Nanobody replacements against a DUF2914 domain

The target is a DUF2914 domain-containing protein from Acetobacteraceae: MQPKLRTARMTVYLADGEPSFTEECHVRLNPSTNGLEVIYTDHNGQEVAYQGAERGPGHWRLRCPQNGGEASLHAFPGSLIYEGWWVECGIEGMWRIAIDAESE

The starting nanobody, numbered sequentially along its chain, is: QVQLQESGGGLVQPGGSLRLSCIASGRTFSLKAMGWFRQVPGKERTFVSGINLKYGDTYYVNSVKGRFTISRDRAKNTVYLQMNSLKPEDTAVYYCAAVSDVRNWDYWGQGTQVTVSS

All structures and binding changes here are computed predictions, not measurements.

Does p.Tyr55Lys in CDR2 undermine the predicted binding of the starting design, our first reference?

Result: No, it builds on it. Tyr55 has no steady contact, whereas lysine hydrogen-bonds to the backbone of target Gly90 and forms a salt bridge with Glu92. A long, positive side chain seems to suit this acidic spot. The variant becomes the reference.

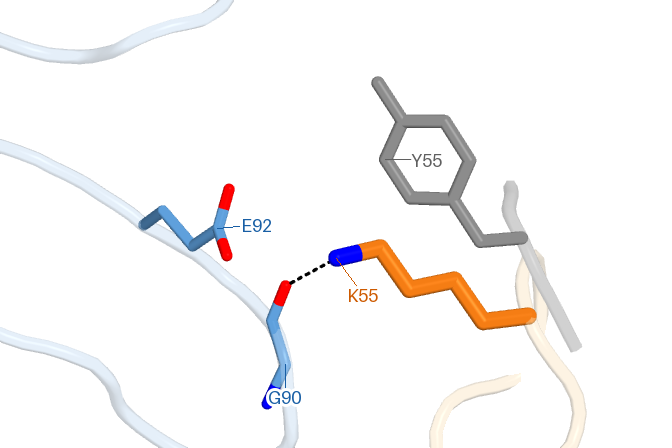
The p.Tyr55Lys replacement beside target Gly90 and Glu92, with the old side chain gray, the new one orange and target residues blue. Here and below, any dashes link polar atoms that lie close in one sampled model; some don't hold up in repeat predictions, and the text doesn't count them.

Is p.Asn52Trp in CDR2 predicted to bind better, worse or the same as the reference?

Result: Far worse. Asn52 hydrogen-bonds to the backbone of target Cys89, and with tryptophan no reliable binding arrangement emerges. The large ring probably cannot fit where the small amide does.

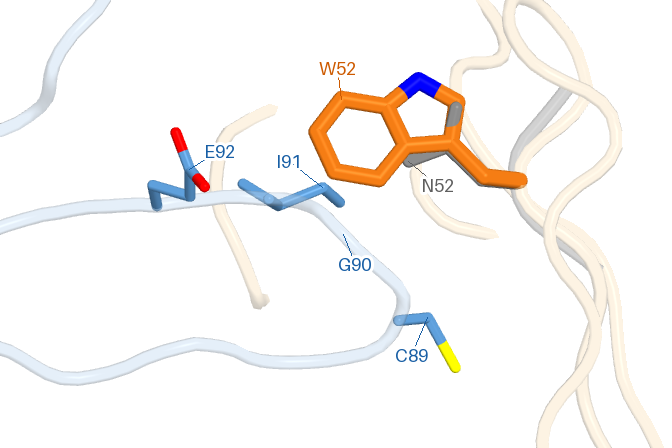
The p.Asn52Trp variant laid onto the earlier design's pose, with target Cys89, Gly90, Ile91 and Glu92.

Does p.Asn52Gln, at the same position, gain or lose predicted affinity?

Result: It loses affinity, and the complex is again uncertain. Glutamine keeps the amide but adds a carbon, suggesting that the bond to target Cys89 depends on asparagine's exact reach.

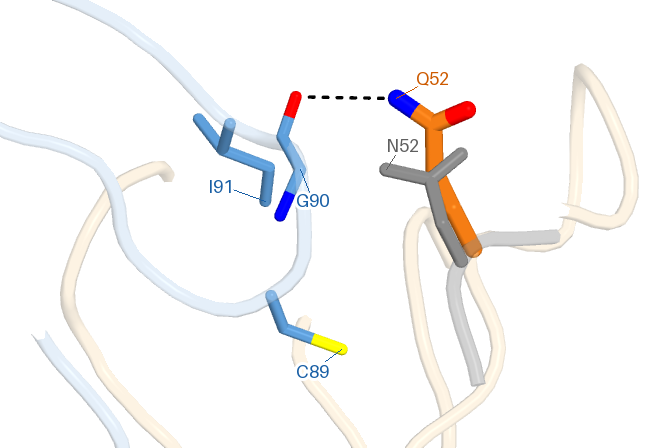
The p.Asn52Gln replacement near target Cys89, Gly90 and Ile91.

True or false: p.Asn104Lys in CDR3 is expected to favor binding.

Result: False; it is predicted to disfavor binding. Asn104 rests against target Asp42 and His43, while lysine keeps only His43 and forms no salt bridge. The compact amide may fit this loop better.

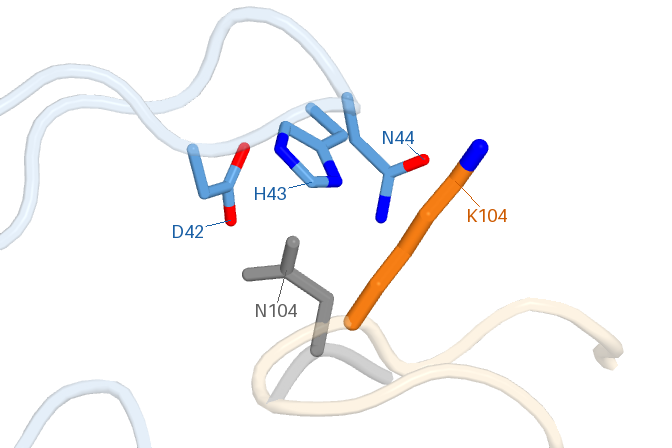
The p.Asn104Lys replacement near target Asp42, His43 and Asn44.

After p.Trp105Glu in CDR3, does predicted binding go down?

Result: Yes, sharply. Trp105 lies against target Cys89, and its backbone hydrogen-bonds to Asn44. With glutamate, the nanobody finds no convincing placement. Glutamate could make the same backbone bond, so the likely costs are the lost ring and a negative charge facing an acidic target.

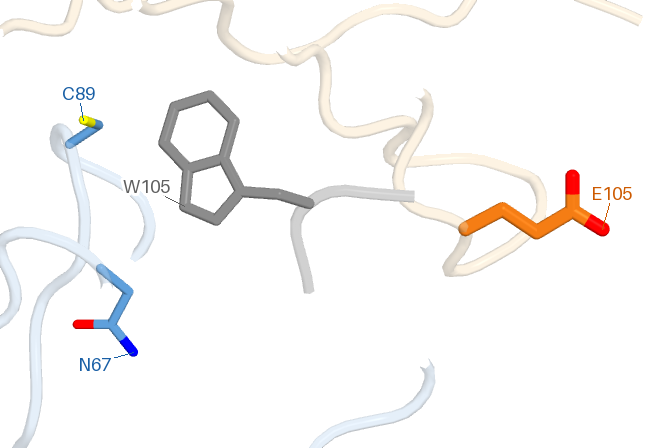
The p.Trp105Glu variant laid onto the earlier design's pose, with target Asn67 and Cys89.

Does p.Arg103Thr in CDR3 undermine the reference's modelled binding?

Result: Yes, it does. Arg103 leans on target Trp86 and Trp95 and forms a salt bridge with Glu88. Threonine, short and uncharged, retains only Trp86. The nanobody's framework Phe47 also loses contact with target Cys89.

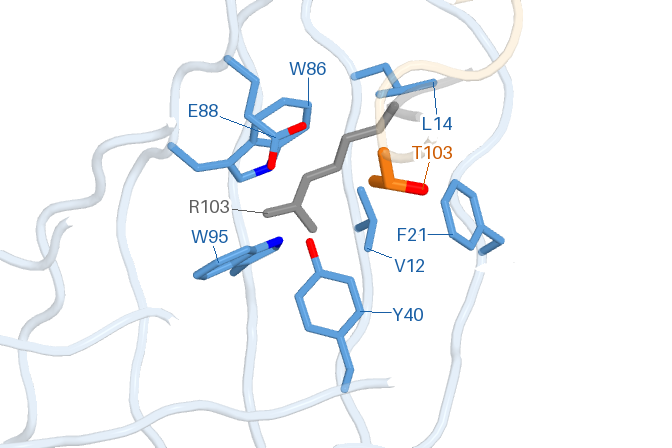
The p.Arg103Thr replacement among target residues including Trp86, Glu88 and Trp95.

Is predicted binding better, worse or the same with p.Tyr59Met in CDR2?

Result: Much worse. Tyr59 covers target Cys89 and Gly90 and hydrogen-bonds to the Gly90 backbone. Methionine has neither a flat ring nor a hydroxyl, which may be why its complex cannot be modelled with confidence.

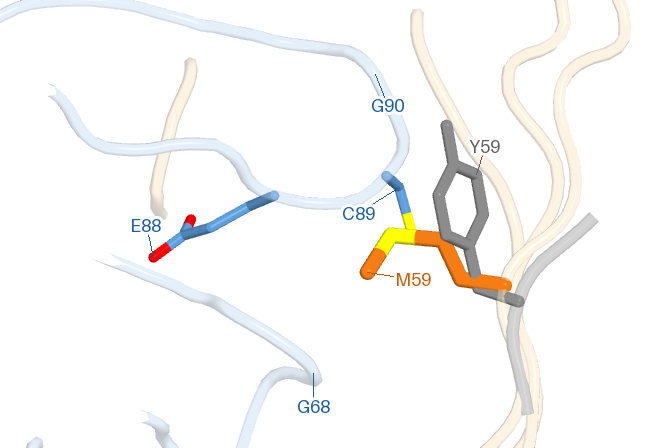
The p.Tyr59Met replacement near target Gly68, Glu88, Cys89 and Gly90.

Does p.Arg103Gly in CDR3 gain or lose computed affinity?

Result: It loses affinity, and the binding geometry is uncertain. Glycine has no side chain to take over arginine's contacts with target Trp86, Trp95 and Glu88, and it may also loosen the nanobody's loop.

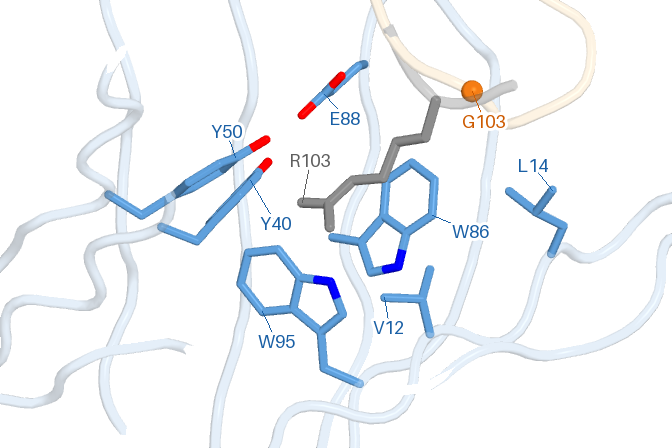
The p.Arg103Gly replacement among target residues including Tyr40, Trp86, Glu88 and Trp95.

True or false: p.Val102Gly in CDR3 is predicted to favor binding.

Result: True. Val102 makes no lasting contact in the reference, while the glycine backbone hydrogen-bonds to target Glu18. Removing the side chain plausibly lets the loop turn toward that carboxylate. The reference now carries Lys55 and Gly102.

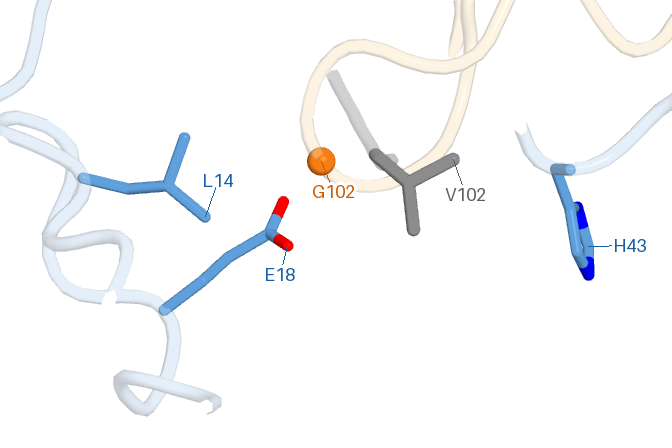
The p.Val102Gly replacement near target Leu14, Glu18 and His43.

With p.Val99Gly in CDR3, does modelled binding fall?

Result: Yes, steeply, and no dependable complex emerges. Val99 sits against target Ile91. Unlike the valine just replaced, it has a steady hydrophobic partner, so glycine probably leaves a gap.

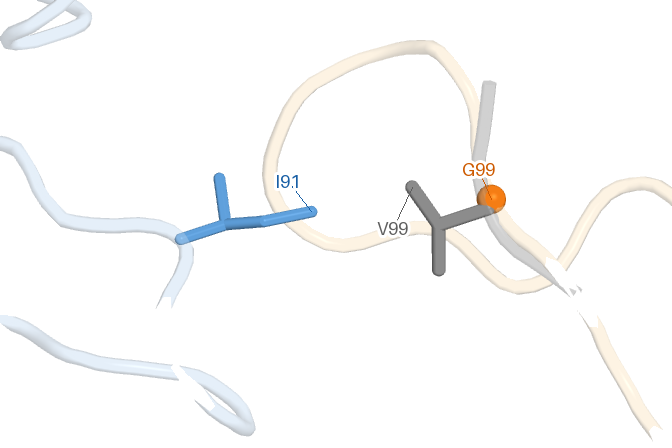
The p.Val99Gly replacement beside target Ile91.

Does p.Gly50His in CDR2 undermine the reference's predicted binding?

Result: Yes, severely. Gly50 only grazes target Cys89, and the histidine variant has no trustworthy placement. The space over Cys89 is probably too tight for a ring, so a faint contact need not mean spare room.

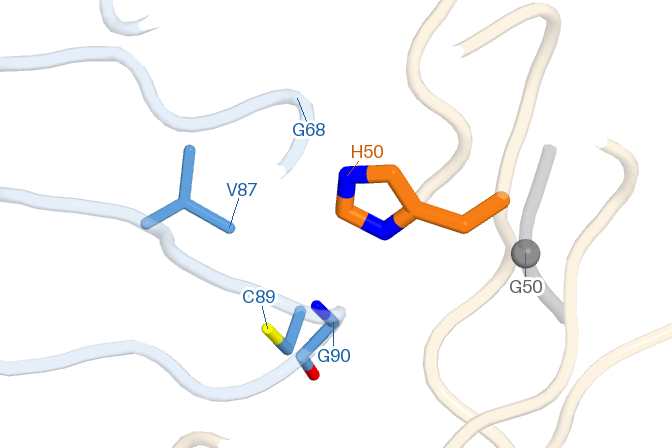
The p.Gly50His replacement near target Gly68, Val87, Cys89 and Gly90.

Is p.Arg103Trp in CDR3 expected to bind better, worse or the same?

Result: Worse. In the current reference, Arg103 nestles among target Val12, Tyr40, Trp86 and Trp95, hydrogen-bonds to Tyr40, and forms salt bridges with Glu23 and Glu88. Tryptophan touches Val12, Leu14, Phe21, Tyr40, Trp86 and Glu88 but makes none of those polar bonds. Bulk apparently cannot substitute for charge.

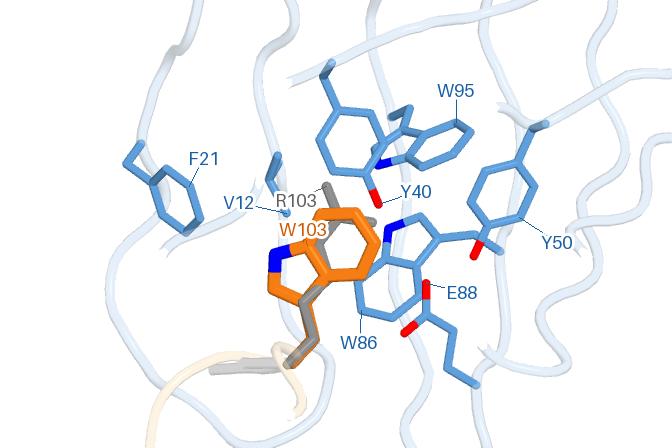
The p.Arg103Trp replacement among target residues including Val12, Phe21, Tyr40, Trp86 and Glu88.

Does p.Ser100Asp in CDR3 gain or lose predicted affinity?

Result: It loses affinity. Ser100 just brushes target Glu18, and aspartate has no stable contact. So small a change in contacts explains little, though repulsion from Glu18 is possible.

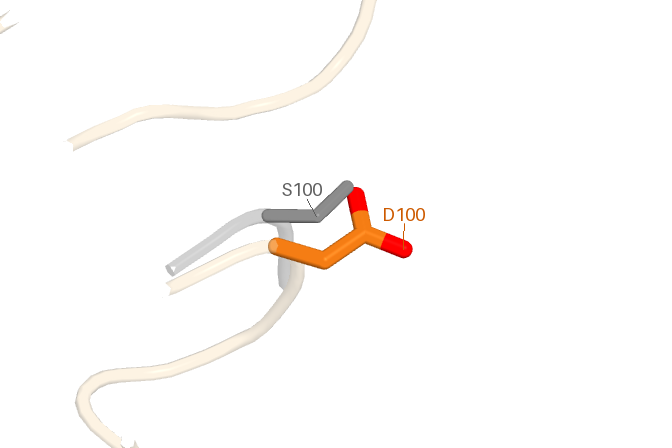
The p.Ser100Asp replacement, with no target residue close enough to draw.

True or false: p.Arg103Val in CDR3 should favor modelled binding.

Result: False; it is predicted to weaken it. Valine touches target Trp86, Glu88 and Ile91, giving up arginine's salt bridges and its hydrogen bond to Tyr40. Together with threonine, glycine and tryptophan, it suggests that this pocket needs both reach and positive charge.

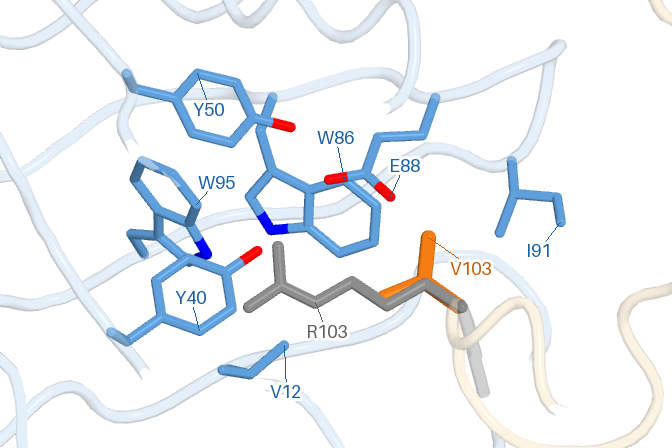
The p.Arg103Val replacement among target residues including Tyr40, Trp86, Glu88 and Ile91.

After p.Lys55Trp in CDR2, does predicted binding drop?

Result: Yes, it drops. Lysine's bonds to target Gly90 and Glu92 give way to a glancing touch on Gly90. Elsewhere, nanobody Phe47 loses a backbone hydrogen bond with target Pro65, and nanobody Arg103 parts from target Trp95. Like the original tyrosine, tryptophan offers Glu92 no opposite charge.

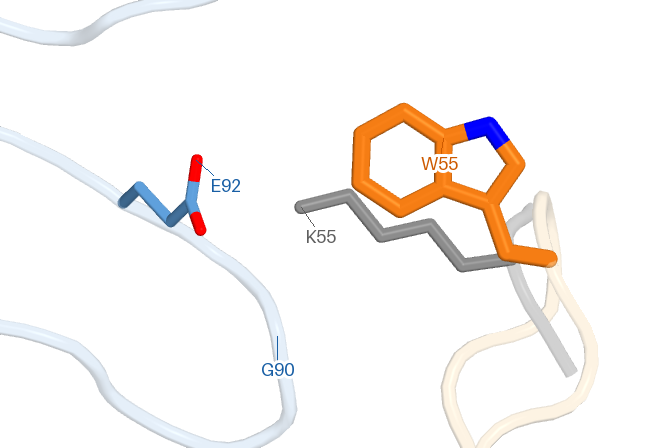
The p.Lys55Trp replacement beside target Gly90 and Glu92.

Does p.Asn104Lys, tried again now that Gly102 is present, undermine predicted binding?

Result: Yes, as before. Asn104 rests on target His43, whereas lysine only skims His43 and Tyr40. Again the longer side chain finds no salt bridge to repay its apparently looser fit.

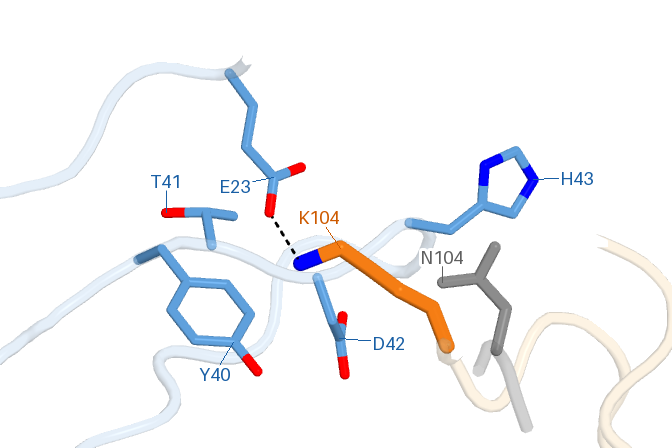
The p.Asn104Lys replacement among target residues including Tyr40, Asp42 and His43.

Is p.Gly102Lys in CDR3 predicted to be better, worse or the same for binding?

Result: Far worse. Lysine reaches target Leu14, but the backbone bond to Glu18 disappears, as does the salt bridge from Lys32, in the nanobody's CDR1, to Glu18. Since valine also trails glycine, a side chain here probably gets in the way, even one of complementary charge.

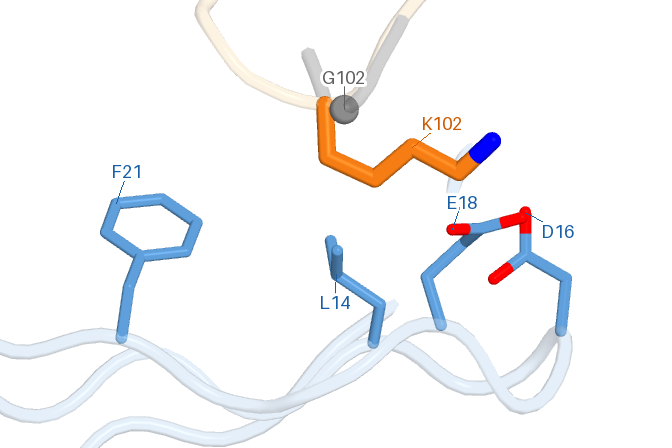
The p.Gly102Lys replacement near target Leu14, Asp16, Glu18 and Phe21.

Does p.Ser100Pro in CDR3 gain or lose computed affinity?

Result: It gains affinity and becomes the reference. Proline gives up serine's faint touch on target Glu18 and has no steady contact itself, while the nanobody's framework Thr46 now meets target Pro65. Local contacts do not explain the gain. Proline may stiffen the loop in a useful shape, without adding aspartate's negative charge.

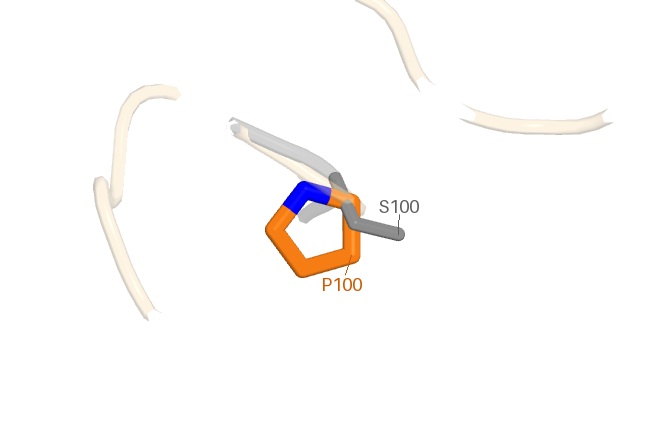
The p.Ser100Pro replacement, with no target residue close enough to draw.

The best design overall carries p.Tyr55Lys + p.Ser100Pro + p.Val102Gly. It is predicted to bind far better than the start, with a confidently modelled interface.

Its sequence is: QVQLQESGGGLVQPGGSLRLSCIASGRTFSLKAMGWFRQVPGKERTFVSGINLKKGDTYYVNSVKGRFTISRDRAKNTVYLQMNSLKPEDTAVYYCAAVPDGRNWDYWGQGTQVTVSS

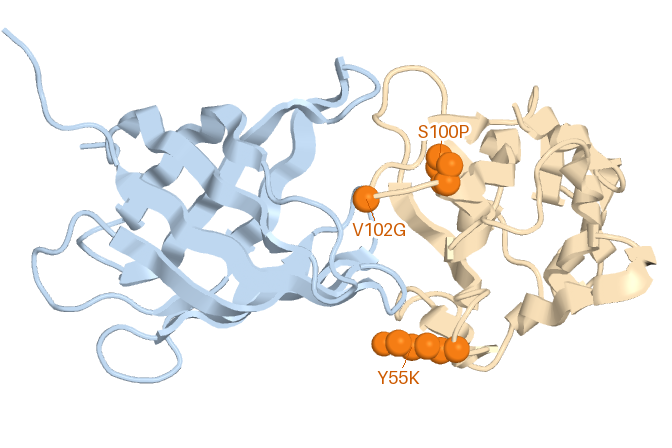
The whole final complex, with the target pale blue, the nanobody pale orange and the side chains that differ from the start as orange spheres.

What does this target want from a binder?

The predictions favor positive charge placed where it meets an acidic partner: nanobody Arg103 in the aromatic pocket with target Glu23 and Glu88, and nanobody Lys55 beside target Glu92. They also favor a close fit around the target's Cys89 to Ile91 stretch. There the nanobody supplies a short amide at Asn52, aromatic rings at Tyr59 and Trp105, a hydrophobic side chain at Val99 and no side chain at Gly50.

In CDR3, they prefer glycine at 102, whose backbone bonds to target Glu18, proline at 100, and compact Asn104 against target His43. Nanobody Lys32 pairs with target Asp16 and Glu18, and framework residues Glu44 to Phe47 lie along target Gln46 and Pro65 to Gly68, although these positions are not varied here.

The replacements to avoid, by these predictions, are added bulk at nanobody positions 50, 52 and 102, acids at 100 and 105, lysine at 104, loss of the side chain at 99 or the ring at 59, and loss of the positive charge at 55 or 103.